Notes on a minibinder against an NlpC/P60 domain

The target is an NlpC/P60 domain-containing protein from Selenomonadales.

Target sequence: MINLNDLIGIPFKDGGRDLTGIDCWGLSCEVFSRYGITLPDYHISAMDTAKIGQQMIESECEWLEVTAPLPVPCLVVIRLACGSWANHVGVYIGSGKFIHAYSASGVCITRTYDPGWKNKIIGYYVPKG

Starting binder sequence: SLERELEKFFKVLLDIGISEKRAKEIIEILKKLEISAANIYALVVAYKKTGDKENILEFIRALEEEYRRAQ

A model of the two together, with the target as the first chain:
Amino acid sequence: MINLNDLIGIPFKDGGRDLTGIDCWGLSCEVFSRYGITLPDYHISAMDTAKIGQQMIESECEWLEVTAPLPVPCLVVIRLACGSWANHVGVYIGSGKFIHAYSASGVCITRTYDPGWKNKIIGYYVPKG
Amino acid sequence: SLERELEKFFKVLLDIGISEKRAKEIIEILKKLEISAANIYALVVAYKKTGDKENILEFIRALEEEYRRAQ
Repeated sequence: MINLNDLIGIPFKDGGRDLTGIDCWGLSCEVFSRYGITLPDYHISAMDTAKIGQQMIESECEWLEVTAPLPVPCLVVIRLACGSWANHVGVYIGSGKFIHAYSASGVCITRTYDPGWKNKIIGYYVPKG
Repeated sequence: SLERELEKFFKVLLDIGISEKRAKEIIEILKKLEISAANIYALVVAYKKTGDKENILEFIRALEEEYRRAQ
């Protein structure tokens, strides 16, 4: 059983990659690392975030879409505002929940069916390779 | 290929103590629900990296709930 409790409440920091401050991509890398999976460091700024989807397409890492019932872990890809690209990510951790570092709250757990989030989730992905 | 991923997942099911008969039943449910090779790959990779059988068992519970609703 993978423990993520120490991550809850870590403050949001754009470009952050450690436990004193972390952004959405950095948090996702940490969670996957706890599952033994190394994600590429795209150096994505959460505030300059329209490029997350583009980086996933352009990277050497192939991303495969998954659907319910979701595997743990898988990346939750989110579009927070109007645009052609995803601009936020988190990690599905089972039981309808994902963990993410959100600018307004730091690291928190949110339900996939939460009314404020469900319509912003655009897909779930796993890295291959 | 889907067949390769199913074979790997079958071995994972046996490794966590699931009987051969029940493992075969779970494989058939995966096929009937058209669970993708990507889903199966992700589960196998996570298990090989962590040994976390509870991750597999939780997935099986969710899978069987989905199957019951599809009946």

The structures here are computed models, and changes in binding were judged by a structure prediction model's confidence in the interface, not by laboratory measurement.

Round 1 made one change, K to N at position 49, on the binder's third helix. With it, the overall complex was predicted to be more tightly bound than the starting design, so N49 was carried forward and this version became the incumbent. K49 had only lain against the target's G36. N49 kept that contact and added side-chain hydrogen bonds to the backbone of the target's Y35 and G36. A short polar side chain probably suits this exposed stretch of backbone better than a long charged one.

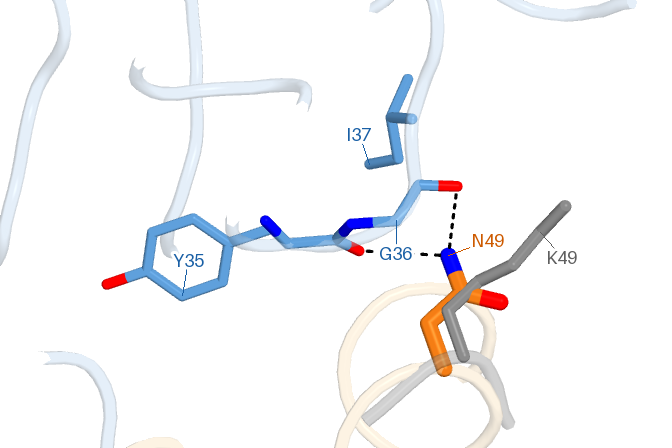
K to N at position 49, with the old side chain in gray, the new one in orange and the target's Y35, G36 and I37 in blue. Throughout, dashed lines are the polar contacts of just the one model drawn; a bond that most other predictions lack is treated as absent in the text.

Round 2 tried V to I at position 45, on the same helix. The variant showed unchanged predicted binding, and the incumbent stayed. V45 rested against the target's I37, and I45 did the same. Both side chains are greasy and similar in size, so the extra carbon probably had little to add.

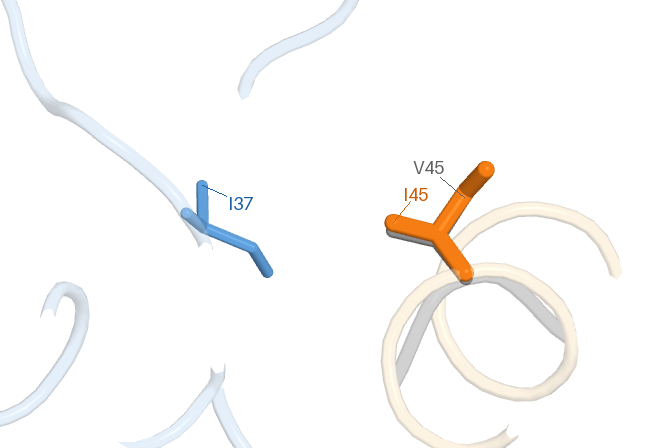
V to I at position 45, beside the target's I37.

Round 3 returned to position 49 with N to L. This variant was dropped: it was predicted to bind the target far worse than the incumbent. N49 had been hydrogen bonding to the backbone of the target's Y35 and G36. Leucine's side chain cannot form hydrogen bonds, which may be the reason. The model gave no trustworthy placement for the new complex, so its contacts could not be read.

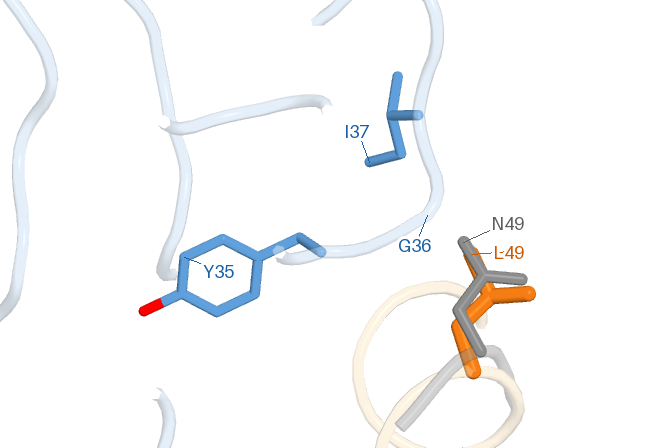
N to L at position 49, near the target's Y35, G36 and I37.

Round 4 changed N to A at position 39, near the start of the third helix. The change spared predicted affinity for the target, and the incumbent stayed. N39 had touched the target's V66 and hydrogen bonded to the backbone of T67 and P69. A39 lost all of that and touched P71 instead. Neighboring contacts were also reshuffled, with some gained and some lost, which may be how the loss was absorbed. Those hydrogen bonds do not look essential.

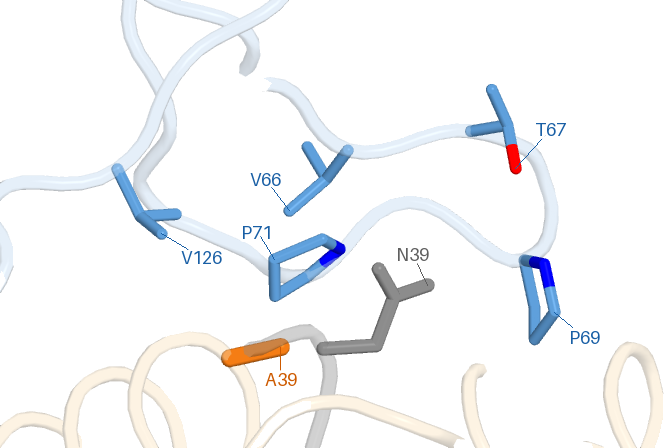
N to A at position 39, with the target's V66, T67, P69, P71 and V126.

Round 5 changed V to I at position 44. With this change made, the binder was predicted to bind the target equally well, so the incumbent stayed. Neither V44 nor I44 had a lasting contact with the target. Swapping one greasy side chain for a similar one, away from the interface, would be expected to matter little.

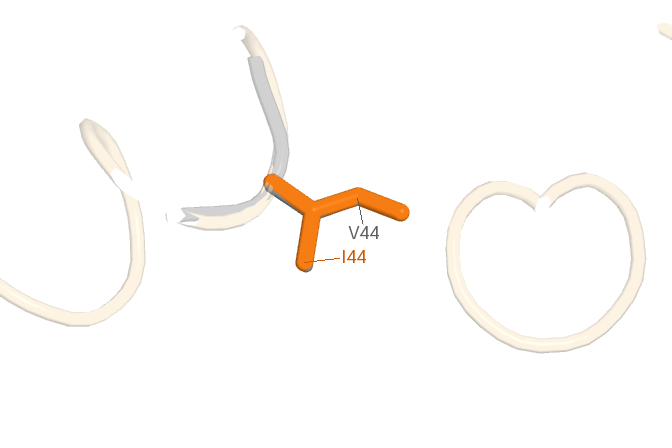
V to I at position 44, where no target residue is close enough to be drawn.

Round 6 made two changes together, N to D at position 39 and N to K at position 49. With both in place, the overall complex was predicted to be far more loosely bound than the incumbent, which stayed. K49 had been workable in the starting design, so suspicion leans toward D39 and its negative charge, but the pair was never separated. The modelled pose was too uncertain to show what either residue touched.

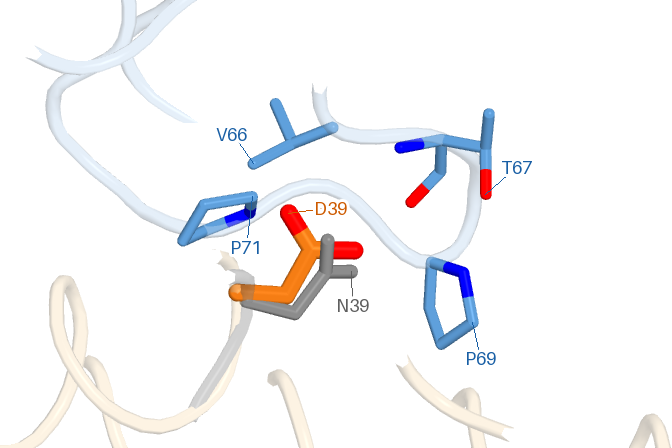
N to D at position 39, laid onto the earlier design's pose, with the target's V66, T67, P69 and P71.

Round 7 paired A to L at position 46, on the third helix, with F to Y at position 59, on the fourth. The variant showed unchanged predicted binding, and the incumbent stayed. A46 had made only slight contact with the target's V72 and P73, while L46 reached Y35 and V72. Y59 kept F59's contact with P69, added L70 and P71, and hydrogen bonded to the backbone of P69. The contacts do not explain why these additions brought no gain.

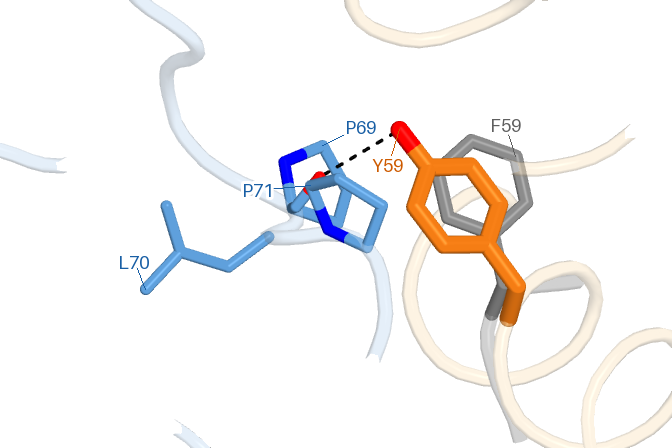
F to Y at position 59, with the target's P69, L70 and P71.

Round 8 tried A to S at position 46. This variant was dropped, as it was predicted to bind the target worse than the incumbent. S46 gained a hydrogen bond to the backbone of the target's V72, where A46 had only grazed V72 and P73. On contacts alone this should have looked like an improvement, so they do not explain the result. An added hydrogen bond is no guarantee of a better prediction.

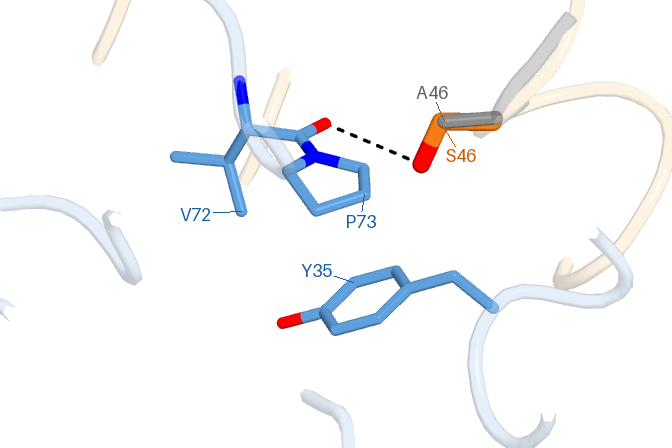
A to S at position 46, with the target's Y35, V72 and P73.

Round 9 combined T to L at position 50 with F to K at position 59. Together the changes compromised predicted affinity for the target by a large margin, and the incumbent stayed. T50 had sat against the target's I2 and Y35, and F59 against P69. Placing a charged lysine where an aromatic ring met a proline is a plausible cause, but T50L was changed at the same time and the blame cannot be divided. The new pose was not reliable enough to read.

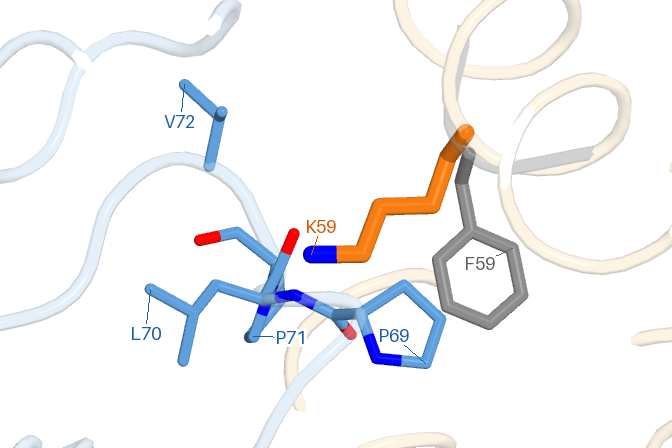
F to K at position 59, laid onto the earlier design's pose, with the target's P69, L70, P71 and V72.

Round 10 changed A to S at position 42, in the middle of the third helix. With this change made, the binder was predicted to bind the target far worse, so the incumbent stayed. S42 kept A42's contacts with the target's P71 and V126 and even gained a hydrogen bond to the backbone of P73. The contact list therefore does not account for the fall. One possibility is that a polar hydroxyl is unwelcome between two greasy residues.

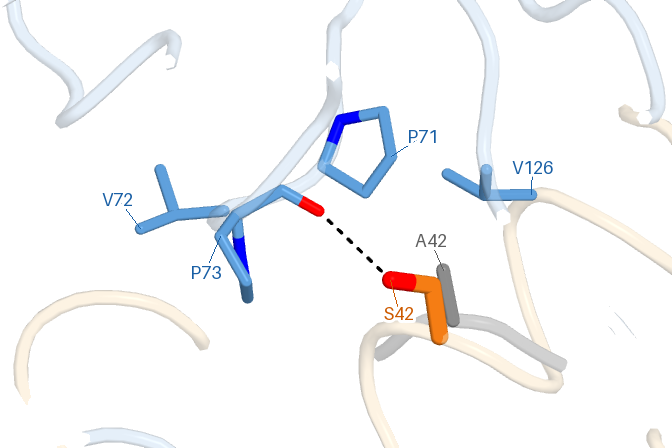
A to S at position 42, with the target's P71, V72, P73 and V126.

Round 11 joined N to D at position 39 with Y to V at position 41. With the two changes, the overall complex was predicted to be far more loosely bound than the incumbent, which stayed. N39 had been bonded to the backbone of the target's T67 and P69, and Y41 had lain against K128. V41 is smaller and lacks the ring, while D39 brings a negative charge. Either could have done the harm, and no dependable pose was available to help decide.

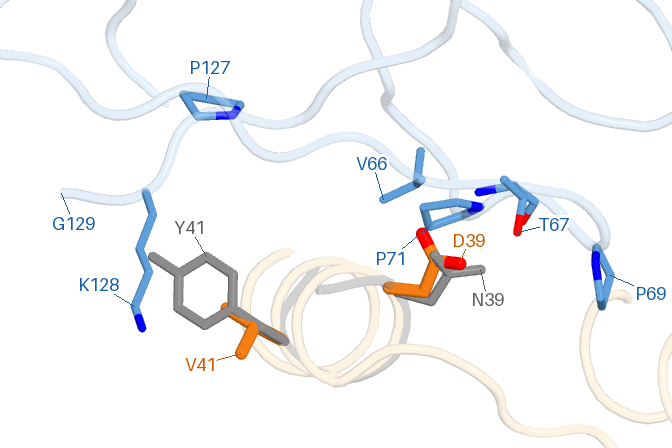
N to D at position 39 and Y to V at position 41, laid onto the earlier design's pose, with the target's V66, T67, P69, P71, P127, K128 and G129.

Round 12 changed L to P at position 63, on the fourth helix. The variant showed far poorer predicted binding, and the incumbent stayed. L63 had rested against the target's P69, and P63 made no lasting contact. Proline also tends to disrupt a helix, so the change may have damaged the binder's own shape as well as removing a greasy contact.

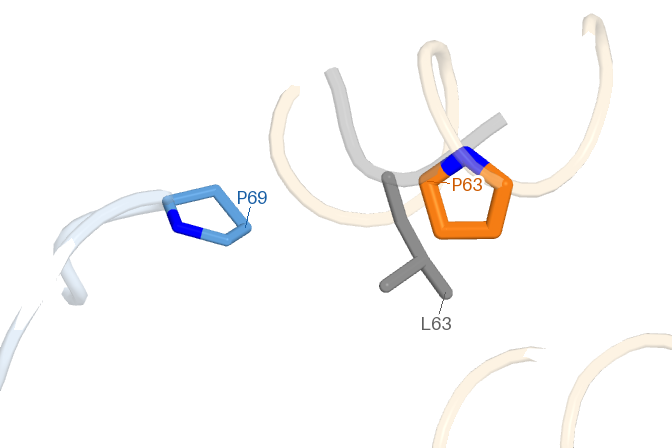
L to P at position 63, near the target's P69.

Round 13 tried D to F at position 52, in the loop after the third helix. This variant was dropped, being predicted to bind the target worse than the incumbent. D52 had touched the target's M1 and hydrogen bonded to its backbone. F52 lay against Y35 and G36 instead, and the whole binder shifted on the target. The new aromatic contact apparently did not repay the lost hydrogen bond and the rearrangement.

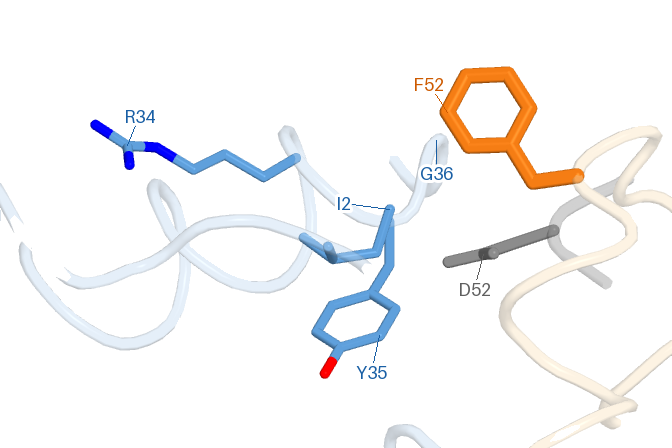
D to F at position 52, with the old binder laid onto the new pose and the target's I2, R34, Y35 and G36.

Round 14 placed F at position 49 in place of N. The change compromised predicted affinity for the target severely, and the incumbent stayed. F49 touched the target's R34, Y35 and G36, more residues than N49 had touched, but it gave up the hydrogen bonds to the backbone of Y35 and G36. As with leucine here, a greasy side chain could not replace that polar contact.

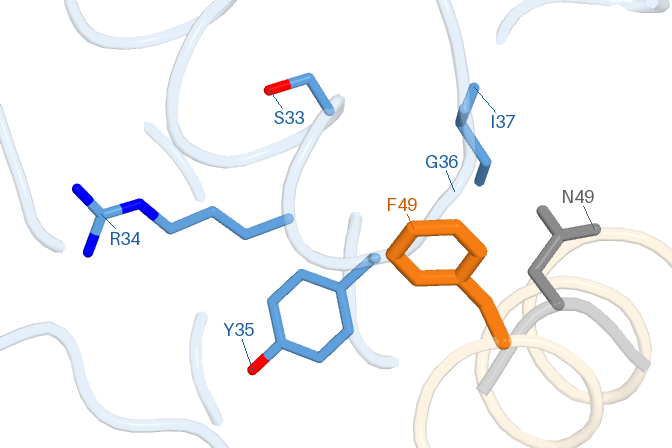
N to F at position 49, with the target's S33, R34, Y35, G36 and I37.

Round 15 combined N to E at position 39 with N to V at position 55, at the start of the fourth helix. With both made, the binder was predicted to bind the target far worse, so the incumbent stayed. N55 had lain against the target's V72, and N39 had held the backbone of T67 and P69. Glutamate, like aspartate, brings a negative charge to position 39, which is again suspect but not proven. The contacts of the new pair could not be trusted.

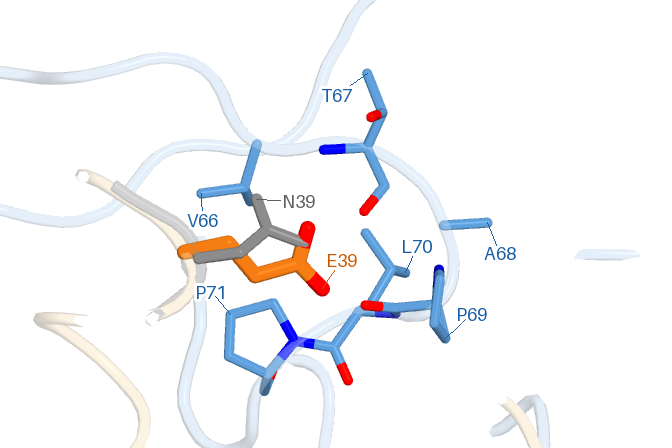
N to E at position 39, laid onto the earlier design's pose, with the target's V66, T67, A68, P69, L70 and P71.

Round 16 changed L to K at position 43 and D to K at position 52. With these changes, the overall complex was predicted to be far more loosely bound than the incumbent, which stayed. L43 had covered the target's P71, a greasy contact poorly suited to a charged lysine. At position 52 the charge was reversed where D52 had bonded to the backbone of M1. Both are reasonable suspects, and the round did not separate them.

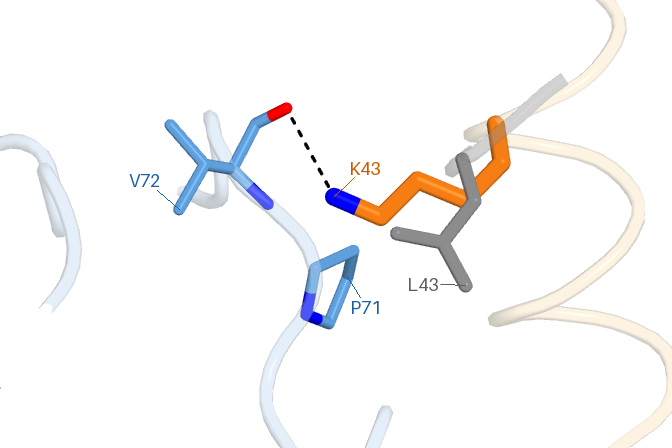
L to K at position 43, with the target's P71 and V72.

Round 17 paired Y to H at position 41 with A to Y at position 46. The variant showed better predicted binding, so H41 and Y46 joined N49 in a new incumbent. Y46 spread over the target's Y35, I37, V72 and P73 and hydrogen bonded to the backbone of P73, where A46 had done little. H41 kept only a slight touch on K128, and a few nearby contacts were lost. The broad aromatic contact of Y46 is the likelier source of the gain, though the pair was not tested apart.

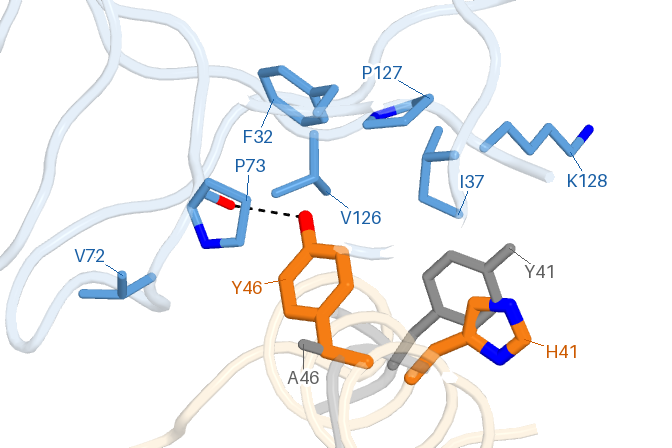
A to Y at position 46 and Y to H at position 41, with the target's F32, I37, V72, P73, V126, P127 and K128.

Round 18 changed E to K at position 54 and N to H at position 55. This variant was dropped, as it was predicted to bind the target far worse than the new incumbent. N55 had hydrogen bonded to the backbone of the target's V72, and E54 had lightly touched M1. The changes reversed a charge and replaced a compact polar side chain with a bulkier ring. Which mattered more is unknown, since the pose was unreliable.

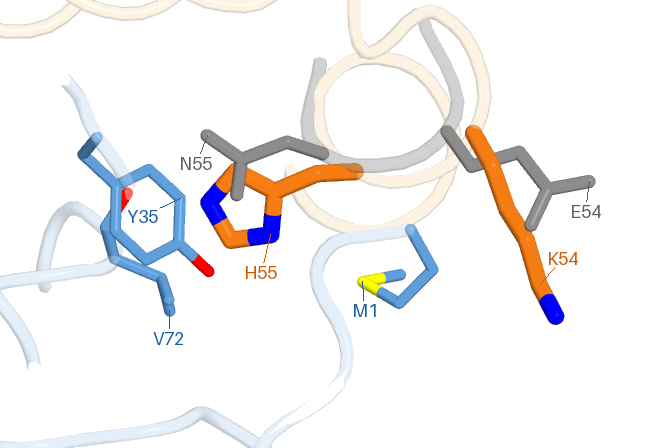
N to H at position 55 and E to K at position 54, laid onto the earlier design's pose, with the target's M1, Y35 and V72.

The best design overall was therefore the one from round 17, carrying N49, H41 and Y46, and it was predicted to bind far better than the starting design.

Final binder sequence: SLERELEKFFKVLLDIGISEKRAKEIIEILKKLEISAANIHALVVYYKNTGDKENILEFIRALEEEYRRAQ

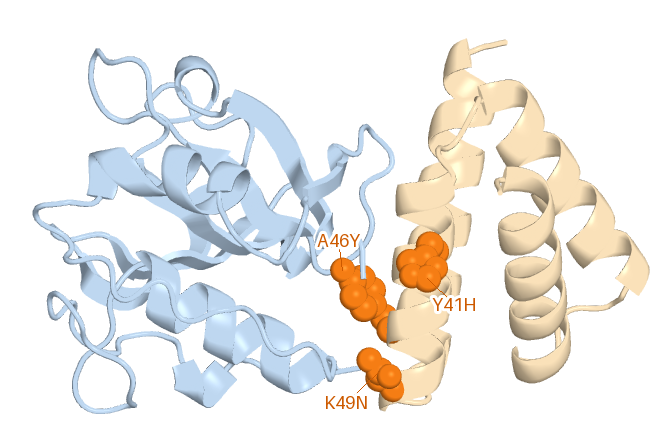
The whole final complex, with the target in pale blue, the binder in pale orange and the side chains that differ from the start as orange spheres.

What does this target want from a binder? The predictions favor a third helix that combines greasy contacts with a few well-placed polar ones. At position 49, facing the backbone of the target's Y35 and G36, they favor asparagine; lysine was workable but weaker, and leucine and phenylalanine were far worse. At position 46 they favor a tyrosine reaching Y35, I37, V72 and P73, although it was tested only alongside H41. Serine there did worse, and leucine, tested with Y59, brought no gain.

Position 42 is best left as alanine, against V126. Leucine at 43 and 63 suits the prolines P71 and P69; avoid proline at 63, and be wary of lysine at 43. Position 59 appears to accept phenylalanine or tyrosine against P69, while lysine there appeared only in a failed pair. Position 45 takes valine or isoleucine against I37.

Among the polar positions, keep aspartate at 52, near M1, since phenylalanine did worse and lysine failed in company. Keep asparagine at 55, by the backbone of V72, because both replacements sat in failed pairs. Position 39 tolerates asparagine or alanine, but every round that put an acid there did far worse, always with a second change present. The broader lesson is to match the character of each spot on the target, and not to assume that one more contact or hydrogen bond means a better predicted binder.